# Shaping a nanobody to a bacterial DNA polymerase beta domain protein

The surface covered by this nanobody ran from an oily patch at the start of a helix, along an exposed strand, to a loop carrying an arginine. It belonged to the target, the DNA polymerase beta domain region of a bacterial protein. Nothing here was measured, and every structure and outcome came from a structure prediction model.

Target sequence: MLTQEQILSLLRRNKAYLCHEYGVKTIGIFGSYAKGCATEESDVDVLVEFERPIGFRFVEFAEYLEKLLGRHVDVLTPAGVQGIRMAAVAMDIAGSVVCV

Starting nanobody: QVQLVESGGGLVQAGGSLRLSCAASGRTFSISEMGWFRQAPGKERESVAAIDVSDGTTHYADSVKGRFTISRDNSKNTVYLQMNSLKPEDTAVYYCAALDEGGDLLYKLKVYWGQGTQVTVSS

Structure prediction before any mutation:
Amino acid sequence: MLTQEQILSLLRRNKAYLCHEYGVKTIGIFGSYAKGCATEESDVDVLVEFERPIGFRFVEFAEYLEKLLGRHVDVLTPAGVQGIRMAAVAMDIAGSVVCV
Amino acid sequence: QVQLVESGGGLVQAGGSLRLSCAASGRTFSISEMGWFRQAPGKERESVAAIDVSDGTTHYADSVKGRFTISRDNSKNTVYLQMNSLKPEDTAVYYCAALDEGGDLLYKLKVYWGQGTQVTVSS
């Protein structure tokens, strides 16, 4: 089973590529892998902030992450740069977020 | 939560025209972009055309520029792809896509896909 440290290592090694190619500003994991309760069937939950809206390039971004991590990935983002409701939601999950 | 239904595919001679339609239903208020992708047998799915829901800005793959036009009707629930000067290379299954960039709650990025409609261009 993929471990939290393996996921973080893969993301760290690829962060420069993600920043350059997809405009990733920050990236981290949350959910079961971040909390240490993941199973072999668990998705990897990723919180990503983009410098600008990614648009349909999201399709190739998600596929890249799924190939990199070897399992299904859910990508969550803050709504816009001023999403107060997203900020509140991010604070609710902030206790489990592990940034790279 | 968003359903997309394509129509308008078919068989056409090279040089001909087709118009594809995609009707969106369900929770469409957070859809930011709609568009068309296509996939030929044995090839990867590729972007064809997209339209920004808020300002109407359009984008096209180089291979279709000048021949294809994406548009959206006044209801904002239907997009069209007008395909002119069709070539055998345009033969593919065409998929409508909608990008959901979030609503009022948790903002999971997700692309919704239609079932696909076959376009076959004979020489």
């Amino acid at each position: 089973m993929l471990t939290q440290e393996q996921i973080l290592s893969l993301l760290r090694r690829n962060k420069a590529y993600l920043c350059h190619e997809y405009g990733v500003k920050t990236i981290g994991i949350f959910g079961s892998y971040a909390k240490g309760c993941a199973t072999e069937e668990s998705d990897v939950d990723v919180l990503v902030e983009f410098e600008r809206p990614i648009g349909f390039r999201f399709v190739e971004f998600a596929e890249y992450l799924e190939k990199l991590l070897g399992r299904h990935v859910d990508v969550l983002t803050p709504a816009g740069v001023q999403g107060i409701r997203m900020a509140a939601v991010a604070m609710d999950i902030a206790g489990s977020v592990v940034c790279v | 939560q968003v359903q997309l239904v394509e129509s308008g595919g078919g068989l056409v001679q090279a040089g001909g025209s087709l118009r594809l339609s995609c009707a969106a239903s369900g929770r469409t208020f957070s859809i930011s972009e709609m568009g068309w992708f296509r996939q030929a047998p044995g090839k990867e799915r590729e972007s064809v055309a997209a339209i920004d829901v808020s300002d109407g800005t359009t984008h096209y793959a180089d291979s279709v520029k000048g021949r294809f036009t994406i548009s959206r009707d006044n209801s904002k629930n239907t997009v069209y792809l007008q395909m002119n000067s069709l070539k055998p290379e345009d033969t593919a299954v065409y998929y409508c896509a909608a990008l959901d960039e979030g609503g009022d709650l948790l903002y999971k990025l997700k692309v919704y896909w239609g079932q696909g409609t076959q376009v076959t261009v004979s020489s």

Residues are numbered sequentially along each chain, not by an antibody scheme, and belong to the binder unless assigned to the target.

At the start, Glu33, Phe37, Ala50, Ala97, Leu99 and Val111 surrounded target Phe56. In CDR3, the third binding loop, Leu109 formed a backbone hydrogen bond with target Val75. Salt bridges joined Lys108 to target Asp74, Asp104 to target Arg85, and Arg45 to target Glu63. Each trial was compared with the baseline, the best design up to that point.

## CDR3 beside the target's strand

In trial 1, Gly103Tyr with Leu109Gln seemed to diminish predicted affinity. Position 103 had no stable contact with either side chain. Gln109 kept leucine's backbone bond and its contacts with target Phe58 and Thr77, but a polar amide may have suited that oily site less well. The pairing left the cause uncertain.

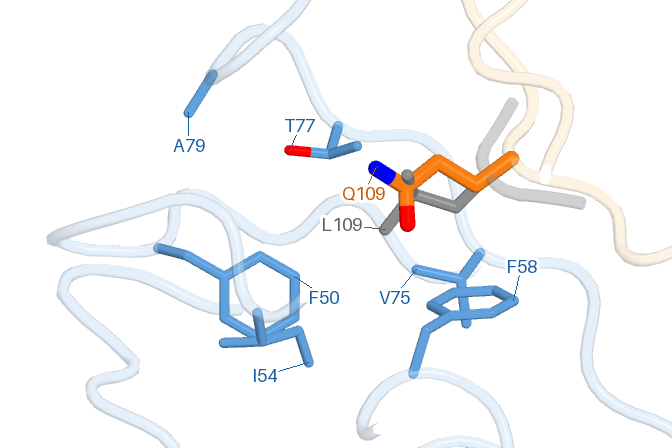
Leu109Gln near target Phe58, Val75 and Thr77, with the old side chain in gray, the new one in orange and target residues in blue. Here and below, any dashes link polar atoms that lie close in one sampled model; the description keeps to bonds found in a majority of the models.

Trial 2 combined Tyr107Ser and Leu109Asn, which were predicted to make a far poorer binder than the baseline. Tyr107 had only grazed target Val75, Leu76, Thr77 and Arg85, while Leu109 had rested against target Phe58. With small polar residues at both positions, the model could not place the binder reliably, perhaps because too much nonpolar surface was gone.

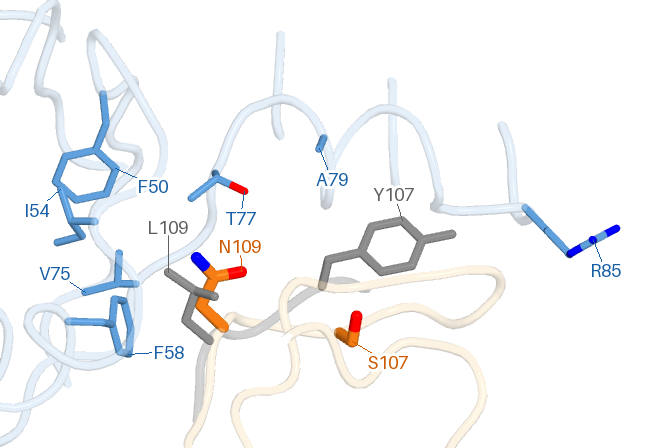
Leu109Asn and Tyr107Ser with target Phe58, Val75, Thr77 and Arg85.

The binder bearing Tyr107Leu, Leu109Phe and Lys110Phe, in trial 3, was expected to engage the target far less tightly than the baseline. Lys110 had merely brushed target Phe58, and no dependable new arrangement emerged. All the replacements were hydrophobic, so oiliness alone was evidently insufficient, though no single mutation could be blamed.

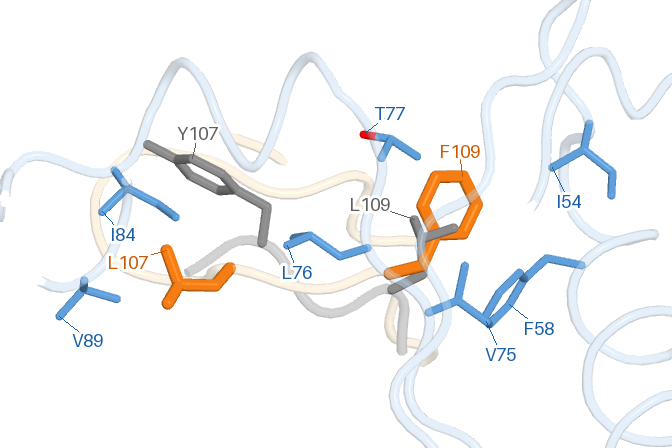
Leu109Phe and Tyr107Leu with target Phe58, Val75, Leu76 and Ile84.

Trial 4 introduced Leu105Glu, whose computed effect was to strengthen binding. Neither side chain held a lasting contact with the target, although nearby Tyr107 newly reached target Ile93. Replacing an unengaged oily residue with a charged one may have favored a useful loop shape, but the contacts offered no direct explanation. This design became the baseline.

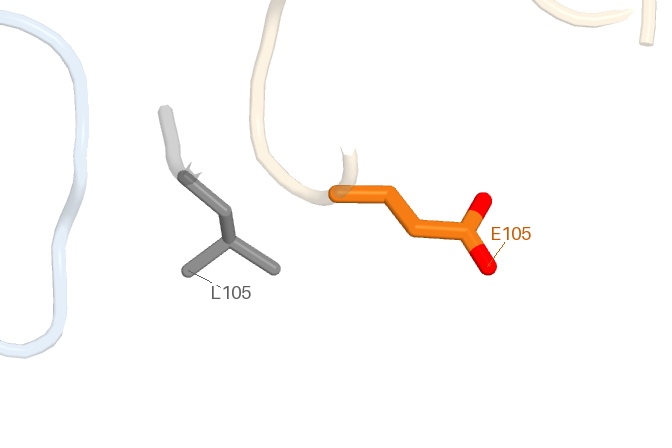
Leu105Glu, with the old binder laid onto the new pose and no target residue near enough to draw.

## The hydrophobic patch and the adjoining strand

In trial 5, Val111Leu seemed to diminish predicted affinity sharply. In the baseline, valine lay against target Phe58 and Val59, whereas leucine met target Phe56 and Val59. Tyr107 left target Leu76 and Ile93 for Gly83. Glu33 gained contact with target Gly55, and Lys108 a salt bridge to target Asp45, but these did not compensate. The longer side chain probably disturbed a close fit.

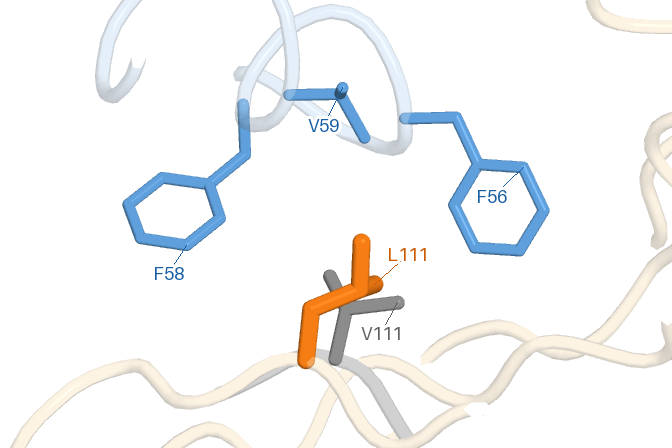
Val111Leu beside target Phe56, Phe58 and Val59.

Against the baseline, Leu99Ile in trial 6 was predicted to leave a much poorer binder. Leucine had nestled against target Gly55, Phe56 and Phe58, but with isoleucine the complex had no trustworthy arrangement. These residues are the same size, and isoleucine branches closer to the backbone, which suggested that shape mattered here.

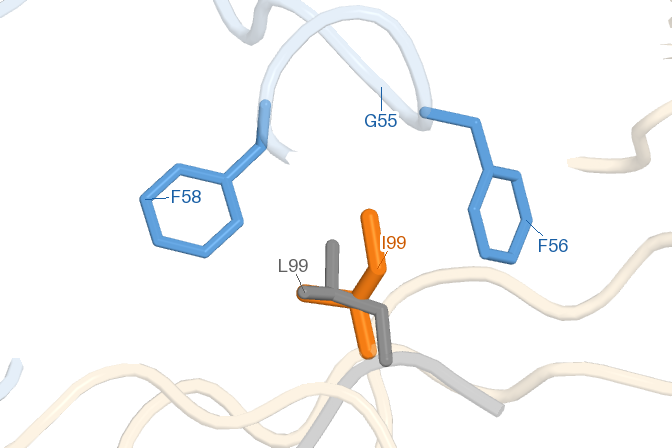
Leu99Ile beside target Gly55, Phe56 and Phe58.

With Tyr107Val, in trial 7, the binder was modelled as engaging the target less tightly than the baseline. Tyrosine had covered target Leu76, Ile84 and Ile93. Valine instead touched target Ala79 and formed a backbone hydrogen bond with target Thr77, while the binder shifted and Lys108 reached target Leu76. The new bond apparently did not repay the lost hydrophobic contact.

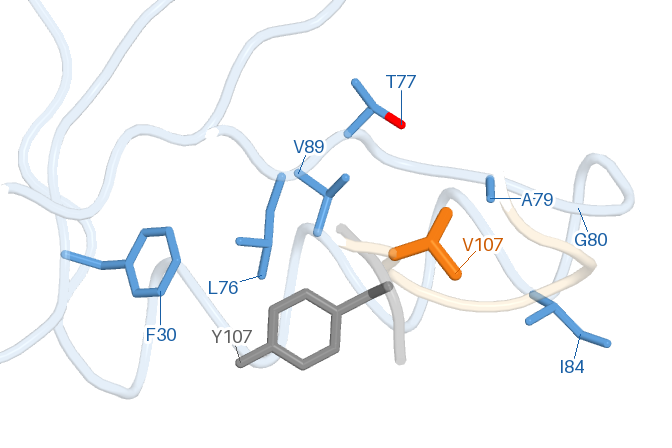
Tyr107Val with target Leu76, Thr77, Ala79 and Ile84.

Trial 8 tested Leu109His, and its predicted effect was to weaken binding greatly. Histidine kept the backbone bond and the contacts with target Phe58 and Thr77, and also pressed against target Val75. The contacts alone therefore did not explain the loss. A rigid, polar ring may have been costly to bury where leucine had been.

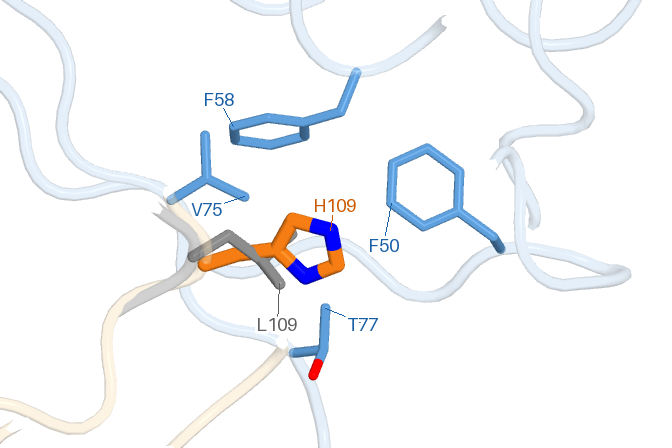
Leu109His beside target Phe50, Phe58, Val75 and Thr77.

In trial 9, Leu99Ser seemed to cut predicted affinity severely. Leucine's contacts with target Gly55, Phe56 and Phe58 gave way to an uncertain placement of the binder. Serine is small and polar, so, taken with the isoleucine result, this implied that the site needed nonpolar bulk of a particular shape.

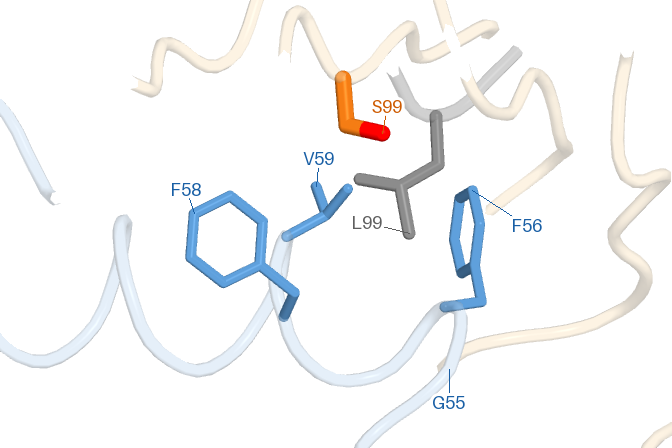
Leu99Ser with target Gly55, Phe56, Phe58 and Val59.

Val111Ile, in trial 10, was predicted to give a poorer binder than the baseline. Isoleucine retained target Phe58 and Val59 and added Phe56. However, Tyr107 again left target Leu76 and Ile93, this time touching target Gly83 and hydrogen bonding to its backbone. Isoleucine cost less than leucine had, possibly because it preserved valine's branching, but extra bulk helped in neither case.

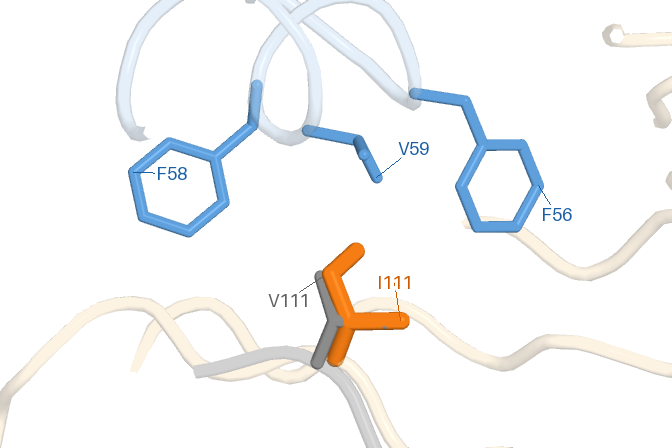
Val111Ile beside target Phe56, Phe58 and Val59.

## Across the three binding loops

The binder bearing Asp52Arg and Leu109Met, in trial 11, was expected to engage the target more tightly than the baseline. In CDR2, Arg52 brushed target Pro53, where aspartate had made no stable contact. Met109 kept leucine's interactions and added side-chain contact with target Val75, as histidine had, but with a flexible, nonpolar chain that plausibly fitted better. Glu33 lost its hydrogen bond to the backbone of target Phe56, and Phe37 lost a contact with target Val59. Neither mutation was tested alone, and both were carried forward.

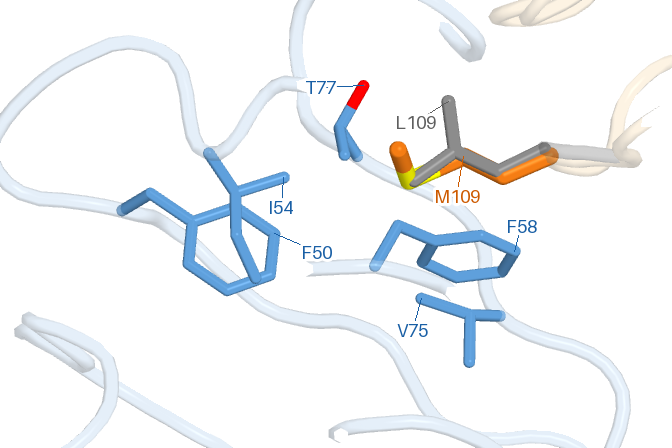
Leu109Met beside target Phe58, Val75 and Thr77.

Trial 12 brought together Met34Trp, Asp104Pro and Tyr107Pro, whose computed effect was to strengthen binding. Position 34 in CDR1 still only grazed target Phe56. Pro104 stayed against target Arg85, exchanging aspartate's salt bridge for a backbone hydrogen bond. Pro107 maintained tyrosine's contacts with target Leu76 and Ile84, and Lys108 gained target Leu76. Prolines restrict the backbone and may have steadied CDR3, although this trial could not apportion credit. All three mutations entered the baseline.

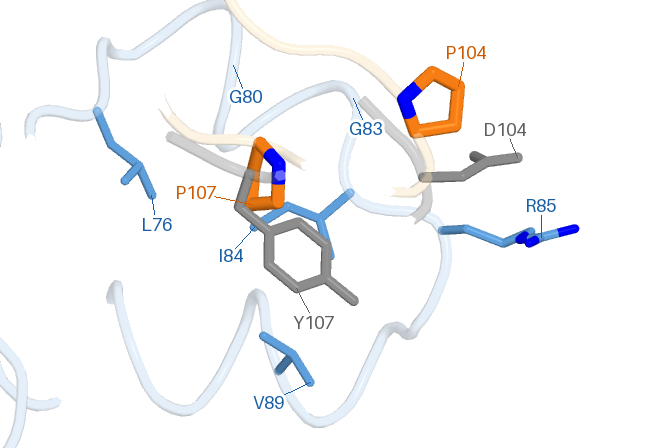
Tyr107Pro and Asp104Pro with target Leu76, Ile84 and Arg85.

## Around target Phe56 and Arg85

In trial 13, Glu33Val seemed to diminish predicted affinity drastically. Glutamate had lain against target Phe56, and with valine the model found no convincing way to seat the binder. An aromatic neighbor evidently did not make a hydrophobic residue the better choice. Valine's branching or its lack of charge may have been responsible.

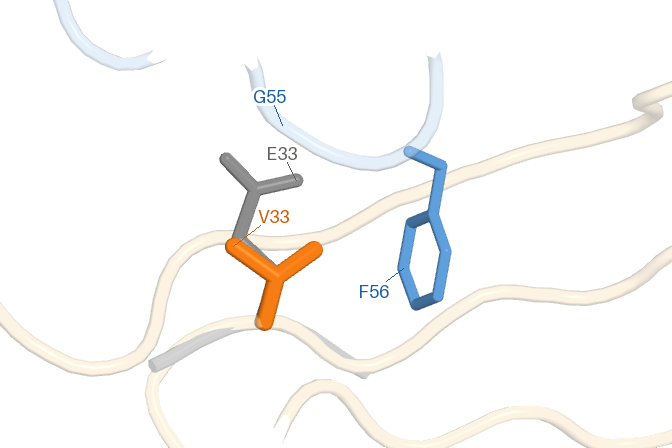
Glu33Val near target Gly55 and Phe56, with the variant laid onto the earlier design's pose.

Trial 14 paired Glu33Asp with the reversion Trp34Met, and was predicted to leave the binder essentially unchanged. Aspartate kept the contact with target Phe56, and methionine grazed that ring as tryptophan had. Both positions appeared to tolerate these exchanges, and the baseline stayed as it was.

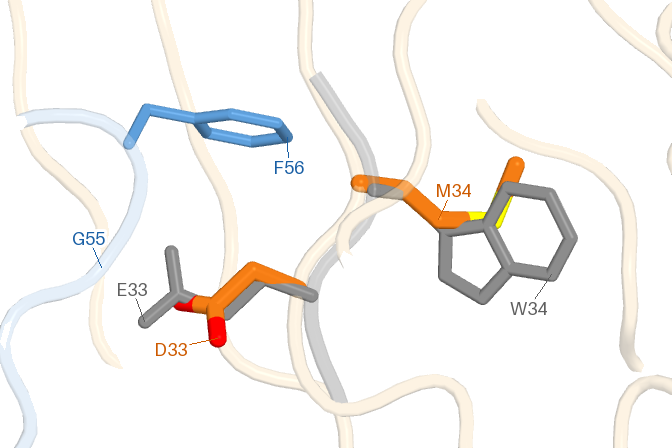
Glu33Asp and Trp34Met near target Gly55 and Phe56.

Bearing Glu33Asp alone, the binder of trial 15 was modelled as engaging the target about as tightly as the baseline, and did not replace it. The shorter acid still touched target Phe56, so glutamate's length seemed unnecessary. Comparison with trial 14 also suggested that Trp34 contributed little.

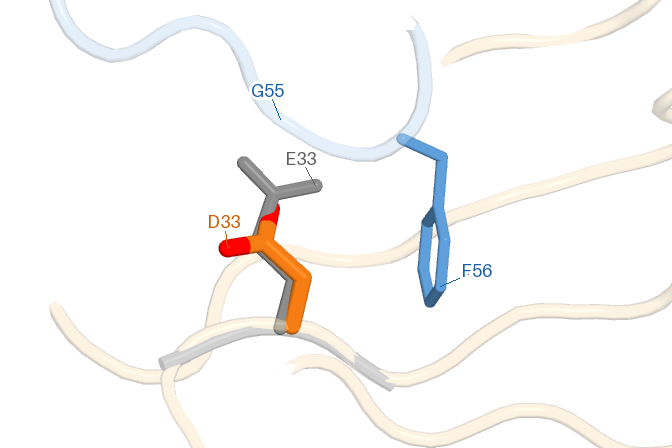
Glu33Asp beside target Gly55 and Phe56.

Trial 16 combined Glu33Ile, Pro104His and Val111Ile, and their predicted effect was to weaken binding greatly. Ile33 kept target Phe56 and added Gly55, His104 lost proline's hold on target Arg85, and Ile111 traded target Phe58 for Phe56. The blame could not be divided, although the result agreed with the earlier penalties for a branched hydrophobic residue at 33 and extra bulk at 111.

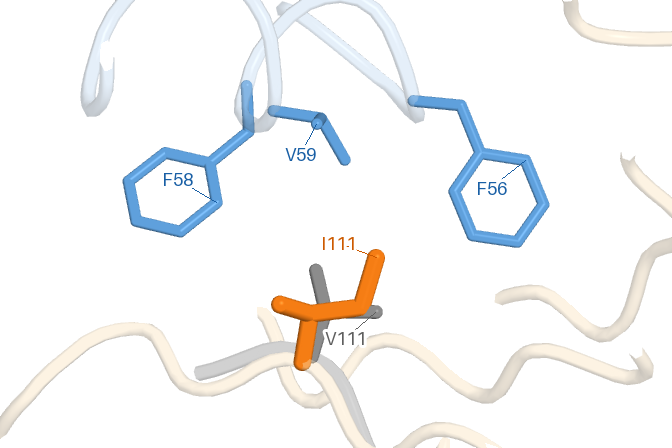
Val111Ile with target Phe56, Phe58 and Val59.

In trial 17, Pro104Lys seemed to leave predicted affinity about intact. Lysine gave up both the contact and the backbone bond with target Arg85, and Leu99 lost touch with target Phe58. Proline's interactions at 104 thus appeared dispensable, making their loss an unlikely sole cause of the previous result. The baseline kept Pro104.

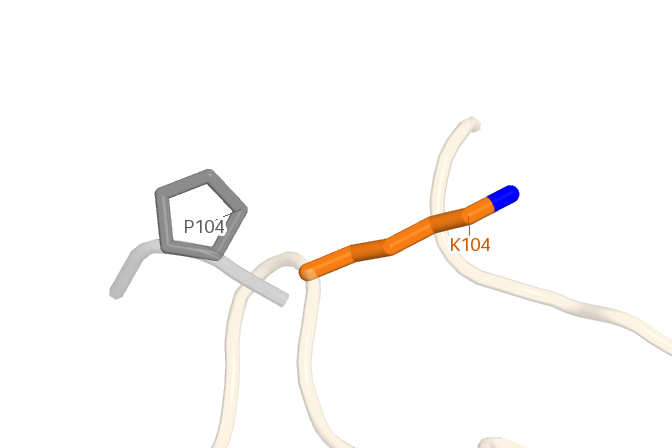
Pro104Lys, with the old binder laid onto the new pose and no target residue close enough to show.

Against the baseline, Trp34Pro with Gly35Leu in trial 18 was predicted to make a far poorer binder. Both original residues had only skimmed target Phe56, yet the variant could not be positioned with confidence. Proline may have distorted the backbone, or leucine may have crowded the space that glycine left for the target's ring.

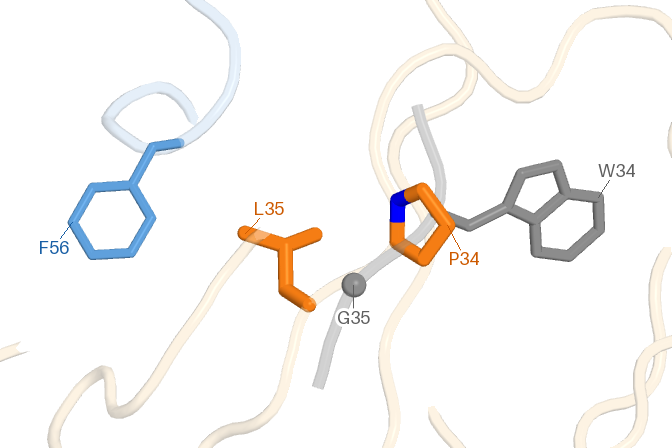
Gly35Leu and Trp34Pro near target Phe56.

## What this surface asks of a binder

The best design came from trial 12 and carried Met34Trp, Asp52Arg, Asp104Pro, Leu105Glu, Tyr107Pro and Leu109Met. It was predicted to bind far better than the starting nanobody, with a confidently modelled interface in which Glu105 now formed a salt bridge with target Arg85.

Final nanobody: QVQLVESGGGLVQAGGSLRLSCAASGRTFSISEWGWFRQAPGKERESVAAIRVSDGTTHYADSVKGRFTISRDNSKNTVYLQMNSLKPEDTAVYYCAALDEGGPELPKMKVYWGQGTQVTVSS

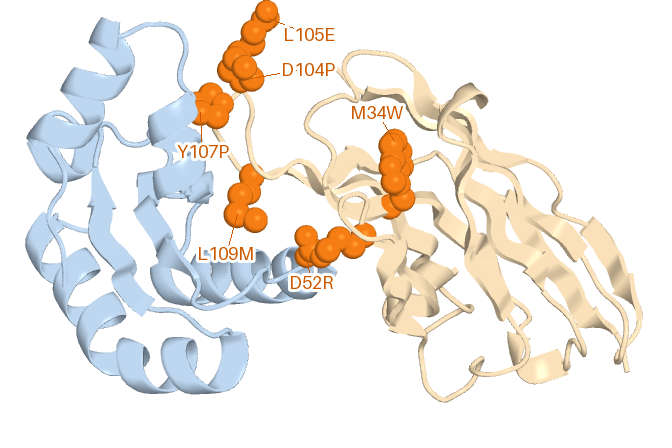
The final complex, with the target in pale blue, the binder in pale orange and side chains that differ from the start as orange spheres.

The predictions favored a closely fitted nonpolar surface over target Phe56, Phe58 and Val59, with leucine at 99 and compact valine at 111, supported by the unmutated Phe37, Ala50, Ala97 and Trp113. Beside target Phe56, they preferred an acidic residue of either length at 33.

Along the strand, they favored a flexible nonpolar residue at 109, methionine or leucine, with its backbone bonded to target Val75 and neighboring Lys108 paired with target Asp74. Proline or tyrosine at 107 covered target Leu76 and Ile84. At the edges, glutamate was preferred at 105, and Arg52 lay against target Pro53, though its own contribution was never isolated. Positions 34 and 104 allowed some variety.

The predictions argued against isoleucine or serine at 99, larger side chains at 111, valine at 107, polar or aromatic residues at 109, branched hydrophobic residues at 33, and proline at 34 combined with leucine at 35. Some of these appeared only in combinations, so those warnings were less certain. Overall, the model favored a side chain whose shape and polarity matched its site over one that simply touched more of the target.